The target was a class IV adenylate cyclase from a Thermoprotei archaeon, or possibly one domain of it. The starting design was a 63-residue minibinder with three helices, and the modelling could not settle on how it sat against the target. All structures and binding outcomes here came from computation, and none was measured.

Target sequence: MLEVEVKVPITAEEREVLKAKLKELKADFLGKAIEVDVFLSHPCYDLGDKGHTLKLRVRNGEGKIILKERVERQDVKANIELETEVTSPRLFLEILKKLGFKETLTVKKLRETYLLSDVYIHFDEVDGLGLFVEVELLNHKVEKRAIERALATLGLEGKMLITAGYADLLSRGGVT

Starting design: MSEFDRLTEAQKRRFLLAFVEEAFGKPDPALADEMLDAGVDLDQVLRNFKKRDPDVDIEDFAR

The predicted pose of the binder on its target:
Amino acid sequence: MLEVEVKVPITAEEREVLKAKLKELKADFLGKAIEVDVFLSHPCYDLGDKGHTLKLRVRNGEGKIILKERVERQDVKANIELETEVTSPRLFLEILKKLGFKETLTVKKLRETYLLSDVYIHFDEVDGLGLFVEVELLNHKVEKRAIERALATLGLEGKMLITAGYADLLSRGGVT
Amino acid sequence: MSEFDRLTEAQKRRFLLAFVEEAFGKPDPALADEMLDAGVDLDQVLRNFKKRDPDVDIEDFAR
Repeated sequence: MLEVEVKVPITAEEREVLKAKLKELKADFLGKAIEVDVFLSHPCYDLGDKGHTLKLRVRNGEGKIILKERVERQDVKANIELETEVTSPRLFLEILKKLGFKETLTVKKLRETYLLSDVYIHFDEVDGLGLFVEVELLNHKVEKRAIERALATLGLEGKMLITAGYADLLSRGGVT
Repeated sequence: MSEFDRLTEAQKRRFLLAFVEEAFGKPDPALADEMLDAGVDLDQVLRNFKKRDPDVDIEDFAR
């Protein structure tokens, strides 16, 4: 499945302005979740060398194992995702570790999600990084230009777009 | 109508402590507090908890 998204770092004040705008536009509020992503590596298979990431996600108790395969796209983050539900994140992680996988990094974020027409708008508070807004295509059938239209609608036109994942940002010590 | 509407904040926190320990294999009171303060969907959390432990019952936290 193709995932296409961009991130914009924001201040707390900007977040409140954007939320008020989404309310004015009657965007659908889809809920709040805490997402805990445990990233994994294996000494016998260099995922990073292939532009791949493997993570175990727990979101409000739902466990998923996720393999992201990077796709080169200008101006947006694009990945092919293979994902499936795991009933017990704890046991699944234990099984992987017994097979030689290592935990490399944990990313914890509070995510608040809205649906605006054909894009998701995520407000993220990311431990160790701060506040972001993420614009993500609803699905692979949505035109890439929908991101540009959403950014314009939100008054984010011309902002610096971040295509790196939060794990990469944490590894580099921030957004700059 | 949520089943959690009859629980106090302290009782919800105890539920989230149990959930976090079950999901991650160790206590994490800070994560439980963050989930409570954020207003995450506790009914969804309960449904997911029951997938792993069908005997979990919010009445155990309602004392």

Each variant was built on the baseline, the best design up to that point, and compared with it.

## Variant 1: Glu34Gln

The Glu34Gln form of the binder was predicted to grip the target more tightly. The previously unplaced binder now had a defined position, with Gln34, in its second helix, resting against the target's Ile34, a strand residue that happens to share its number. Glutamine keeps the length of glutamate without the charge, which probably made it easier to accommodate beside a hydrophobic side chain. This became the baseline.

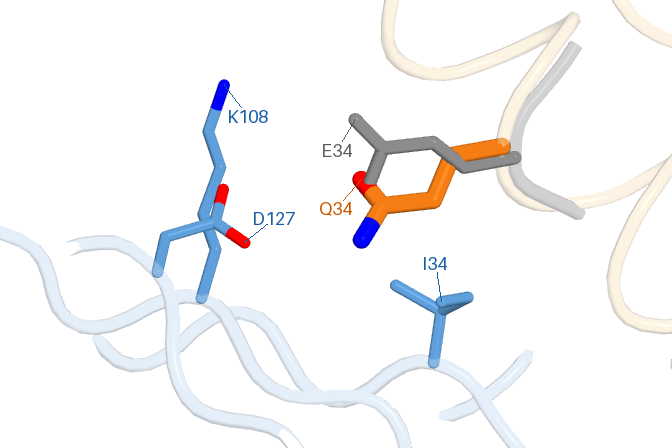
Glu34Gln near target Ile34, Lys108 and Asp127, with the old side chain in gray, the new one in orange and target residues in blue. Only one of the repeated predictions is pictured each time, with dashes for its possible hydrogen bonds; the description keeps to bonds found in a majority of the models.

## Variant 2: Phe19Tyr/Val40Ala/Arg52Lys

Phe19Tyr/Val40Ala/Arg52Lys likely made the binder far looser than the baseline, and its placement became uncertain. Binder Phe19, in the first helix, had lain against target Gly61, and Val40, in a loop, against target Ala33. Arg52, in the third helix, had hydrogen-bonded to the backbone of target Gly61 and Thr87 and stretched along Thr87, Ser88 and Pro89. The added hydroxyl, the smaller loop residue and the loss of the guanidinium group could each have contributed. None was kept.

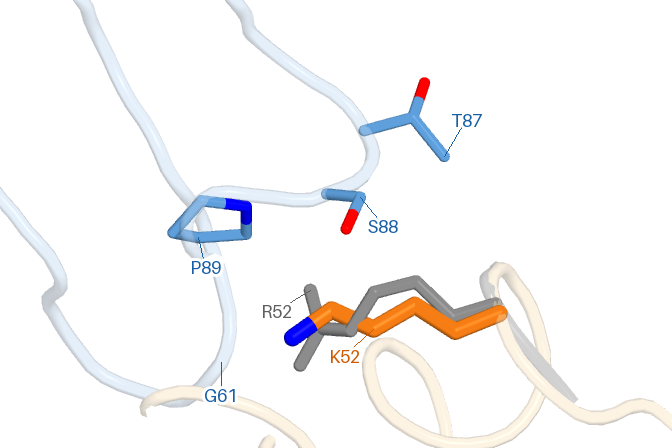
Arg52Lys with target Gly61, Thr87, Ser88 and Pro89.

## Variant 3: Asp28Ser

Asp28Ser was flagged for a possible loss of affinity, and the model no longer placed the binder reliably. Asp28, in the loop between the binder's first two helices, had made no consistent contact with the target, so the contacts did not explain the result. Its charge may have been attracted to the nearby target Lys108, or it may have steadied the loop. Aspartate stayed.

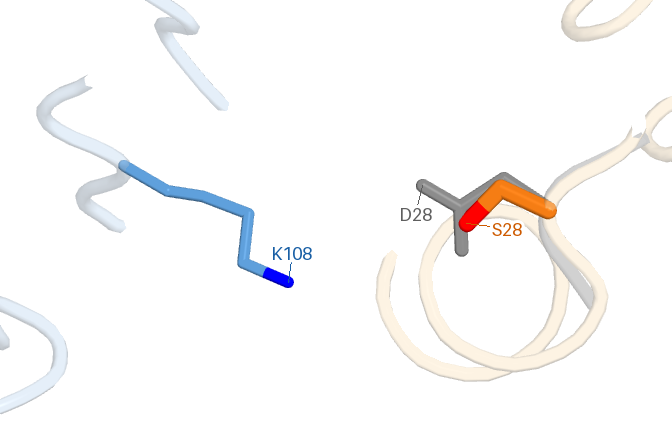
Asp28Ser with target Lys108.

## Variant 4: Val40Ile

The predicted effect of Val40Ile on binding was favorable. Binder Val40 had touched target Ala33, whereas isoleucine reached both Ala33 and Asn60. Elsewhere, binder Ala23 formed a backbone-to-backbone hydrogen bond with target Arg90, binder Gln34 hydrogen-bonded to target Asp127, and binder Ala38 met target Ile34. Isoleucine adds one carbon while keeping valine's branching, and that extra reach seemed to seat the whole binder better. It was carried forward.

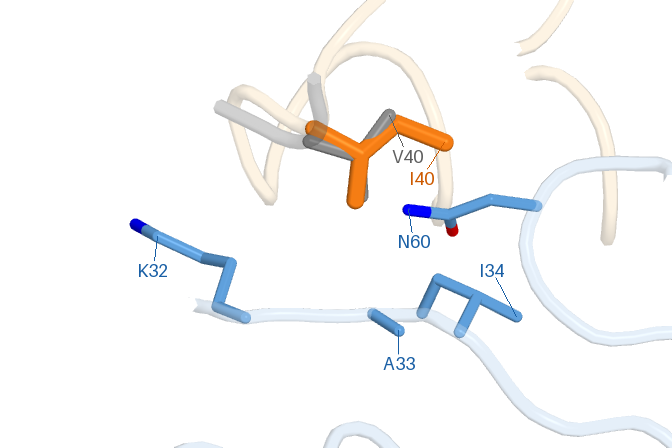
Val40Ile with target Lys32, Ala33, Ile34 and Asn60.

## Variant 5: Glu22His

With Glu22His, the binder was expected to hold the target far less tightly, and no dependable arrangement of the pair emerged. Glu22, in the binder's first helix, had only grazed target Arg90. So light a contact hardly accounted for the size of the drop, although an acid can attract an arginine from a distance and histidine would give up that attraction. The baseline was unchanged.

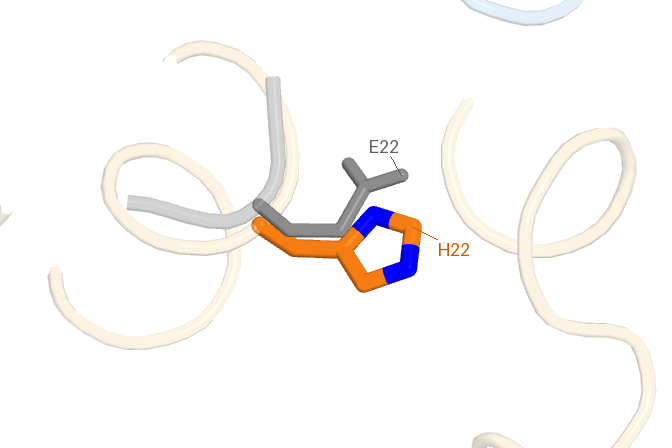
Glu22His, with no target residue close enough to be drawn.

## Variant 6: Leu31Glu

Leu31Glu likely left the binder much looser than the baseline. Leu31, in the binder's second helix, had rested on Val36 of a target strand, and with glutamate the binder lost its defined position. Pressing a carboxylate against valine would strip it of water without offering a polar partner, a plausible reason for the loss. Leucine was retained.

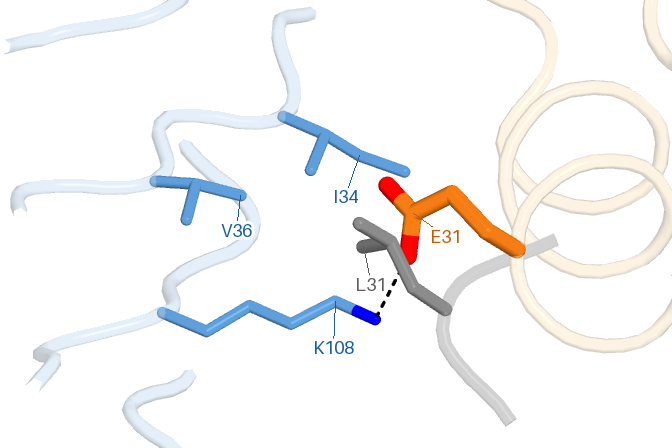
Leu31Glu with target Ile34, Val36 and Lys108.

## Variant 7: Leu31Arg/Gly39Ala

Leu31Arg/Gly39Ala raised a flag for a possible large loss of affinity. Binder Leu31 again gave up its contact with target Val36, and the placement again became uncertain. The binder's loop residue Gly39 had no lasting target contact, though alanine could have restricted the turn. The two effects were not separated, but the result fitted a nonpolar patch that accepts neither sign of charge. Both replacements were dropped.

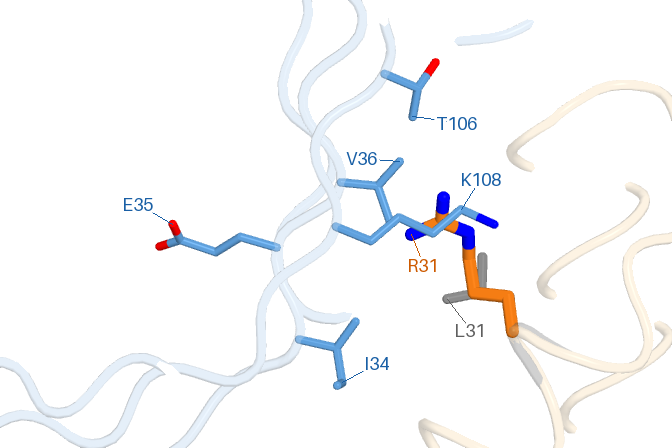
Leu31Arg, laid onto the earlier design's pose, with target Ile34, Glu35, Val36, Thr106 and Lys108.

## Variant 8: Ala38Phe/Ile40Ser

The computed effect of Ala38Phe/Ile40Ser on binding was unfavorable. Ala38, at the end of the binder's second helix, had hydrogen-bonded through its backbone to target Lys32 and touched Ile34 and Leu110. Phenylalanine kept all of this and spread onto target Ala33, Arg111 and Glu112 and against Lys32, while binder Gln44 came to rest on target Asn60. Ser40, however, only brushed target Ile34 and Asn60, where isoleucine had sat against Ala33 and Asn60. The ring's wider footprint may have failed to repay that loss, or may itself have been a poor fit. Neither was adopted.

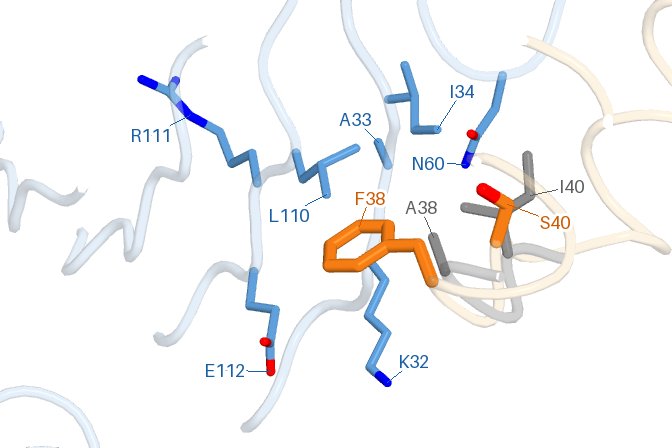
Ala38Phe/Ile40Ser with target Lys32, Ala33, Ile34, Asn60, Leu110, Arg111 and Glu112.

## Variant 9: Leu31Asp/Arg52Met

The Leu31Asp/Arg52Met form was predicted to grip far less tightly and could not be positioned with confidence. Aspartate put another charge where binder Leu31 had met target Val36, and methionine could not reproduce the hydrogen bonds from binder Arg52 to target Gly61 and Thr87. Given the result for Leu31Glu alone, the change at position 31 could have been enough, so little could be concluded about position 52. The baseline stood.

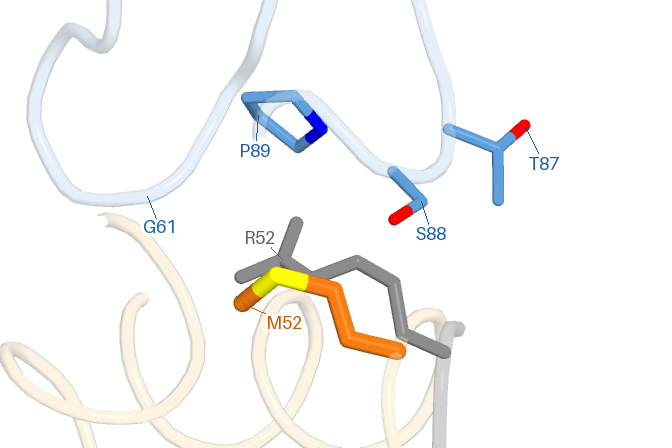
Arg52Met with target Gly61, Thr87, Ser88 and Pro89.

## Variant 10: Glu22Asp/Arg52Ser

Glu22Asp/Arg52Ser likely made the binder tighter than the baseline. Where binder Glu22 had only skimmed target Arg90, Asp22 hydrogen-bonded to it through its backbone and kept a negative charge nearby. Ser52 gave up the arginine's hydrogen bonds and touched only target Ser88, while binder Lys51 moved against target Thr87. Shorter side chains may have let the binder settle closer, though neither replacement was tested alone. Arg52's extensive contacts were evidently dispensable in this setting, and both replacements entered the baseline.

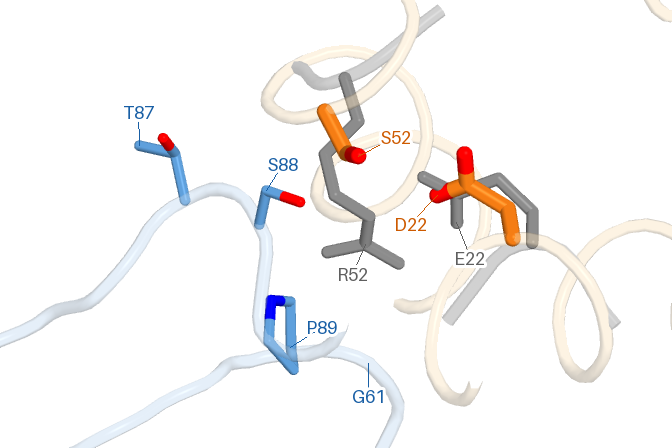
Glu22Asp/Arg52Ser with target Gly61, Thr87, Ser88 and Pro89.

## Variant 11: Ala23Ile

Ala23Ile was marked as a possible large loss of affinity. In the binder's first helix, Ile23 kept the backbone hydrogen bond to target Arg90 and added contacts with Val58 and Pro89. Elsewhere, binder Ala38 parted from target Ile34, and binder Lys51 from target Thr87. The extra bulk may have shifted the binder in a way this sequence could not make up for. Alanine remained in the baseline.

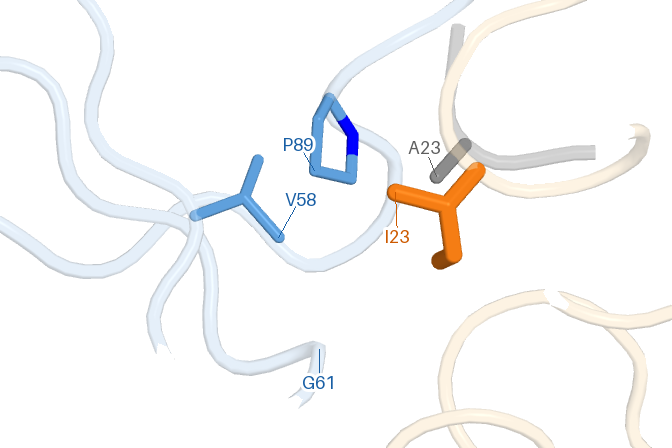
Ala23Ile with target Val58, Gly61 and Pro89.

## Variant 12: Ala23Ile/Gln44Glu/Phe49Trp

For Ala23Ile/Gln44Glu/Phe49Trp, the modelled effect on binding was favorable. Binder Ile23 again met target Val58 and Pro89, this time without the hydrogen bond to Arg90. In the third helix, Gln44 had scarcely reached target Asn60, whereas Glu44 lay against it and formed a hydrogen bond, as suits a carboxylate beside an amide. Neither Phe49 nor Trp49 engaged the target consistently.

Binder Gln34 traded its hydrogen bond to target Asp127 for contact with Ile34, and binder Ile40 gained target Lys32 and Ile34. The same Ala38 and Lys51 contacts disappeared as in the previous variant, so their loss could not by itself explain that result. Since Ile23 alone had fared poorly, Glu44, Trp49 or both apparently changed the balance. All three were carried forward.

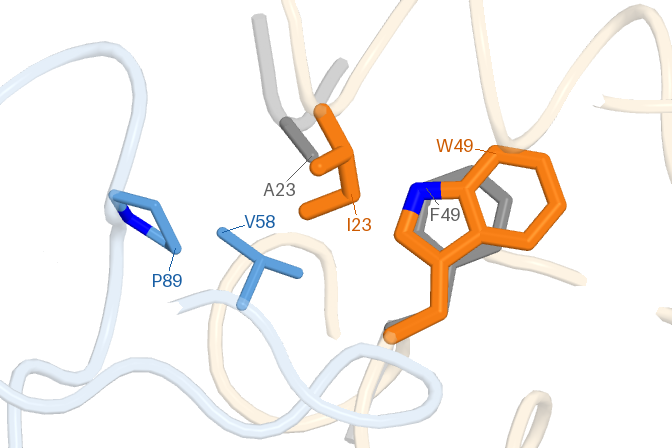
Ala23Ile/Phe49Trp with target Val58 and Pro89.

## Variant 13: Gln34Thr/Asp53Ala

The Gln34Thr/Asp53Ala binder was computed to grip the target more tightly. Thr34 made only glancing contact with target Ile34, where glutamine had rested, but binder Leu31 now reached that isoleucine, and binder Ser52 gained target Thr87. Position 53, in a binder loop, had no regular target contact before or after. The shorter threonine may have made room for a better hydrophobic fit, though removing the charge at 53 could also have mattered. This became the baseline.

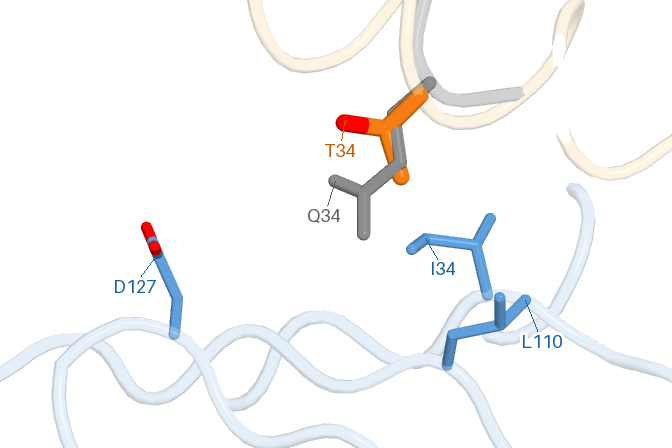
Gln34Thr with target Ile34, Leu110 and Asp127.

## Variant 14: Phe19Met/Ile58Val

Phe19Met/Ile58Val likely made the binder neither tighter nor looser. Met19 only brushed target Gly61, which the phenylalanine ring had covered, and binder loop position 58 made no persistent target contact with either side chain. Binder Leu31 lost target Ile34. In exchange, binder Ile23 picked up target Val58, Ile40 picked up Asn60, and Lys51 formed a salt bridge with Glu62. These shifts may have roughly cancelled, and the baseline was kept.

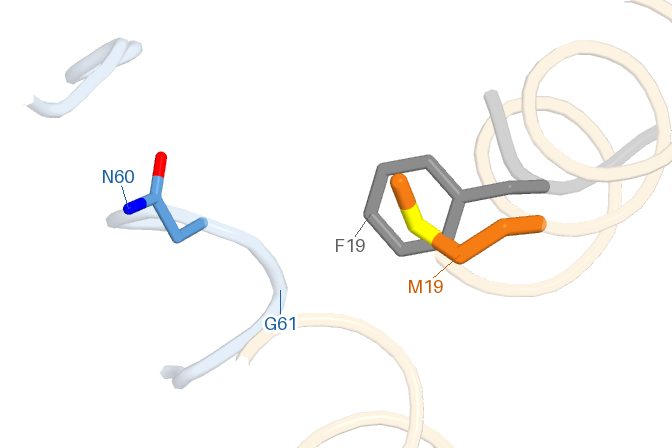
Phe19Met with target Asn60 and Gly61.

## Variant 15: Leu31His/Ala38Leu/Glu44Asp

The flag on Leu31His/Ala38Leu/Glu44Asp was a possible large drop in affinity. Binder His31 kept target Ile34 but exchanged Val36 for Lys108. Leu38 touched target Ile34 and lost alanine's backbone hydrogen bond to Lys32 and its contact with Leu110. Asp44, one carbon shorter than glutamate, no longer held target Asn60.

The binder also lost the salt bridge from Asp28 to target Lys108, along with the contacts of Ile23 with Pro89 and Val45 with Asn60. New contacts from binder Thr34 to target Ile34 and Leu110, and from Ile40 to Asn60, seemingly did not compensate. No single replacement could be blamed, and none was kept.

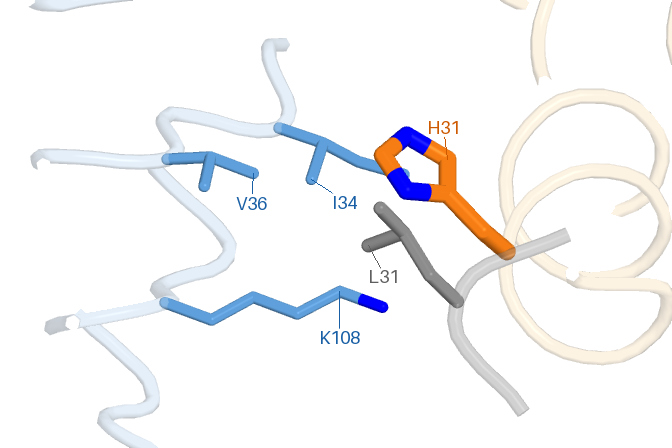
Leu31His with target Ile34, Val36 and Lys108.

## Variant 16: Ala38Glu/Ile40Leu

The predicted effect of Ala38Glu/Ile40Leu on binding was unfavorable. Binder Glu38 preserved the backbone hydrogen bond to target Lys32 and the contact with Leu110, and added a salt bridge to Lys32. Leu40 kept target Lys32 and Ala33 and added Ile34. These gains did not explain the outcome. A charge beside Leu110 may have been costly, or leucine's branching may have suited the loop less well. Both were discarded.

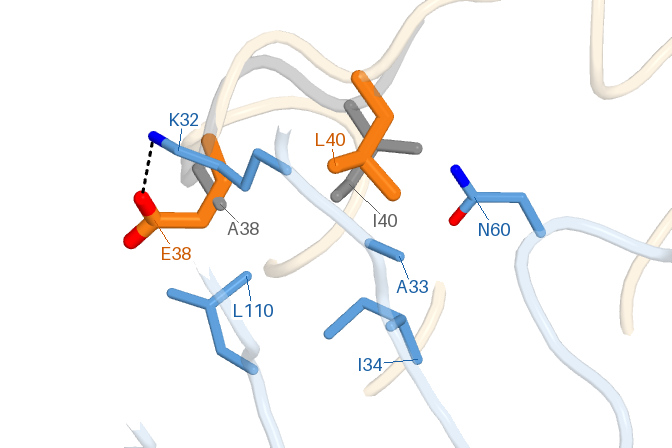
Ala38Glu/Ile40Leu with target Lys32, Ala33, Ile34, Asn60 and Leu110.

## The final design

The best design overall was variant 13, which carried Glu22Asp/Ala23Ile/Glu34Thr/Val40Ile/Gln44Glu/Phe49Trp/Arg52Ser/Asp53Ala relative to the start. It was predicted to bind far better than the starting design, with a confidently modelled interface.

Final design: MSEFDRLTEAQKRRFLLAFVEDIFGKPDPALADTMLDAGIDLDEVLRNWKKSAPDVDIEDFAR

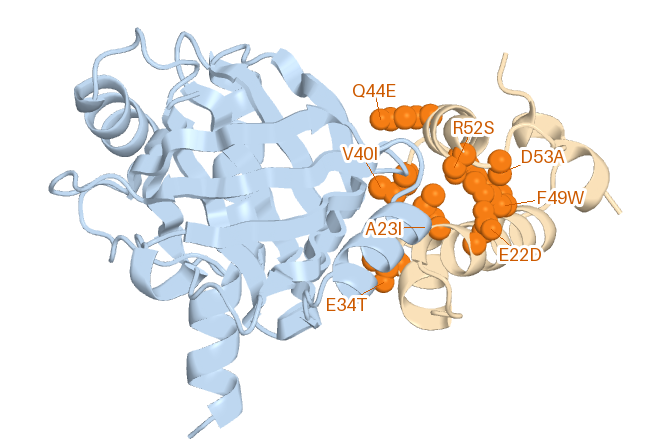
The final complex, with the target in pale blue, the binder in pale orange and side chains that differ from the start as orange spheres.

## What the predictions favored

The predictions favored nonpolar side chains over the target's strands. Binder Leu31 covered target Ile34 and Val36, supported by Met35 on Ile34 and Phe24 on Val36 and Val58. Every variant with a charged or polar residue at 31 was predicted to bind far worse. Alanine was preferred at 38, with its backbone bonded to target Lys32, though larger residues were tried only in combination. Isoleucine at 40, against target Lys32 and Ala33, improved on valine, and a neutral residue at 34 improved on glutamate.

Around that patch, the favored binder placed acids beside the target's basic residues, with salt bridges from Asp22 to Arg90 and from Asp28 to Lys108. Removing either position's charge was predicted to weaken binding. Along the third helix, Glu44, Val45 and Asn48 gathered around target Asn60, Lys51 paired with target Glu85, and a small Ser52 sufficed against target Thr87 and Ser88. In the first helix, Phe19 covered target Gly61, with methionine apparently tolerated, and Ile23 met target Pro89 but was accepted only alongside Glu44 and Trp49.

The main things to avoid were polarity at 31, loss of the acids at 22 and 28, and, less certainly, bulk at 38 or a smaller residue at 40. Added contacts alone were a poor guide, since several variants gained them and were still predicted to bind less tightly.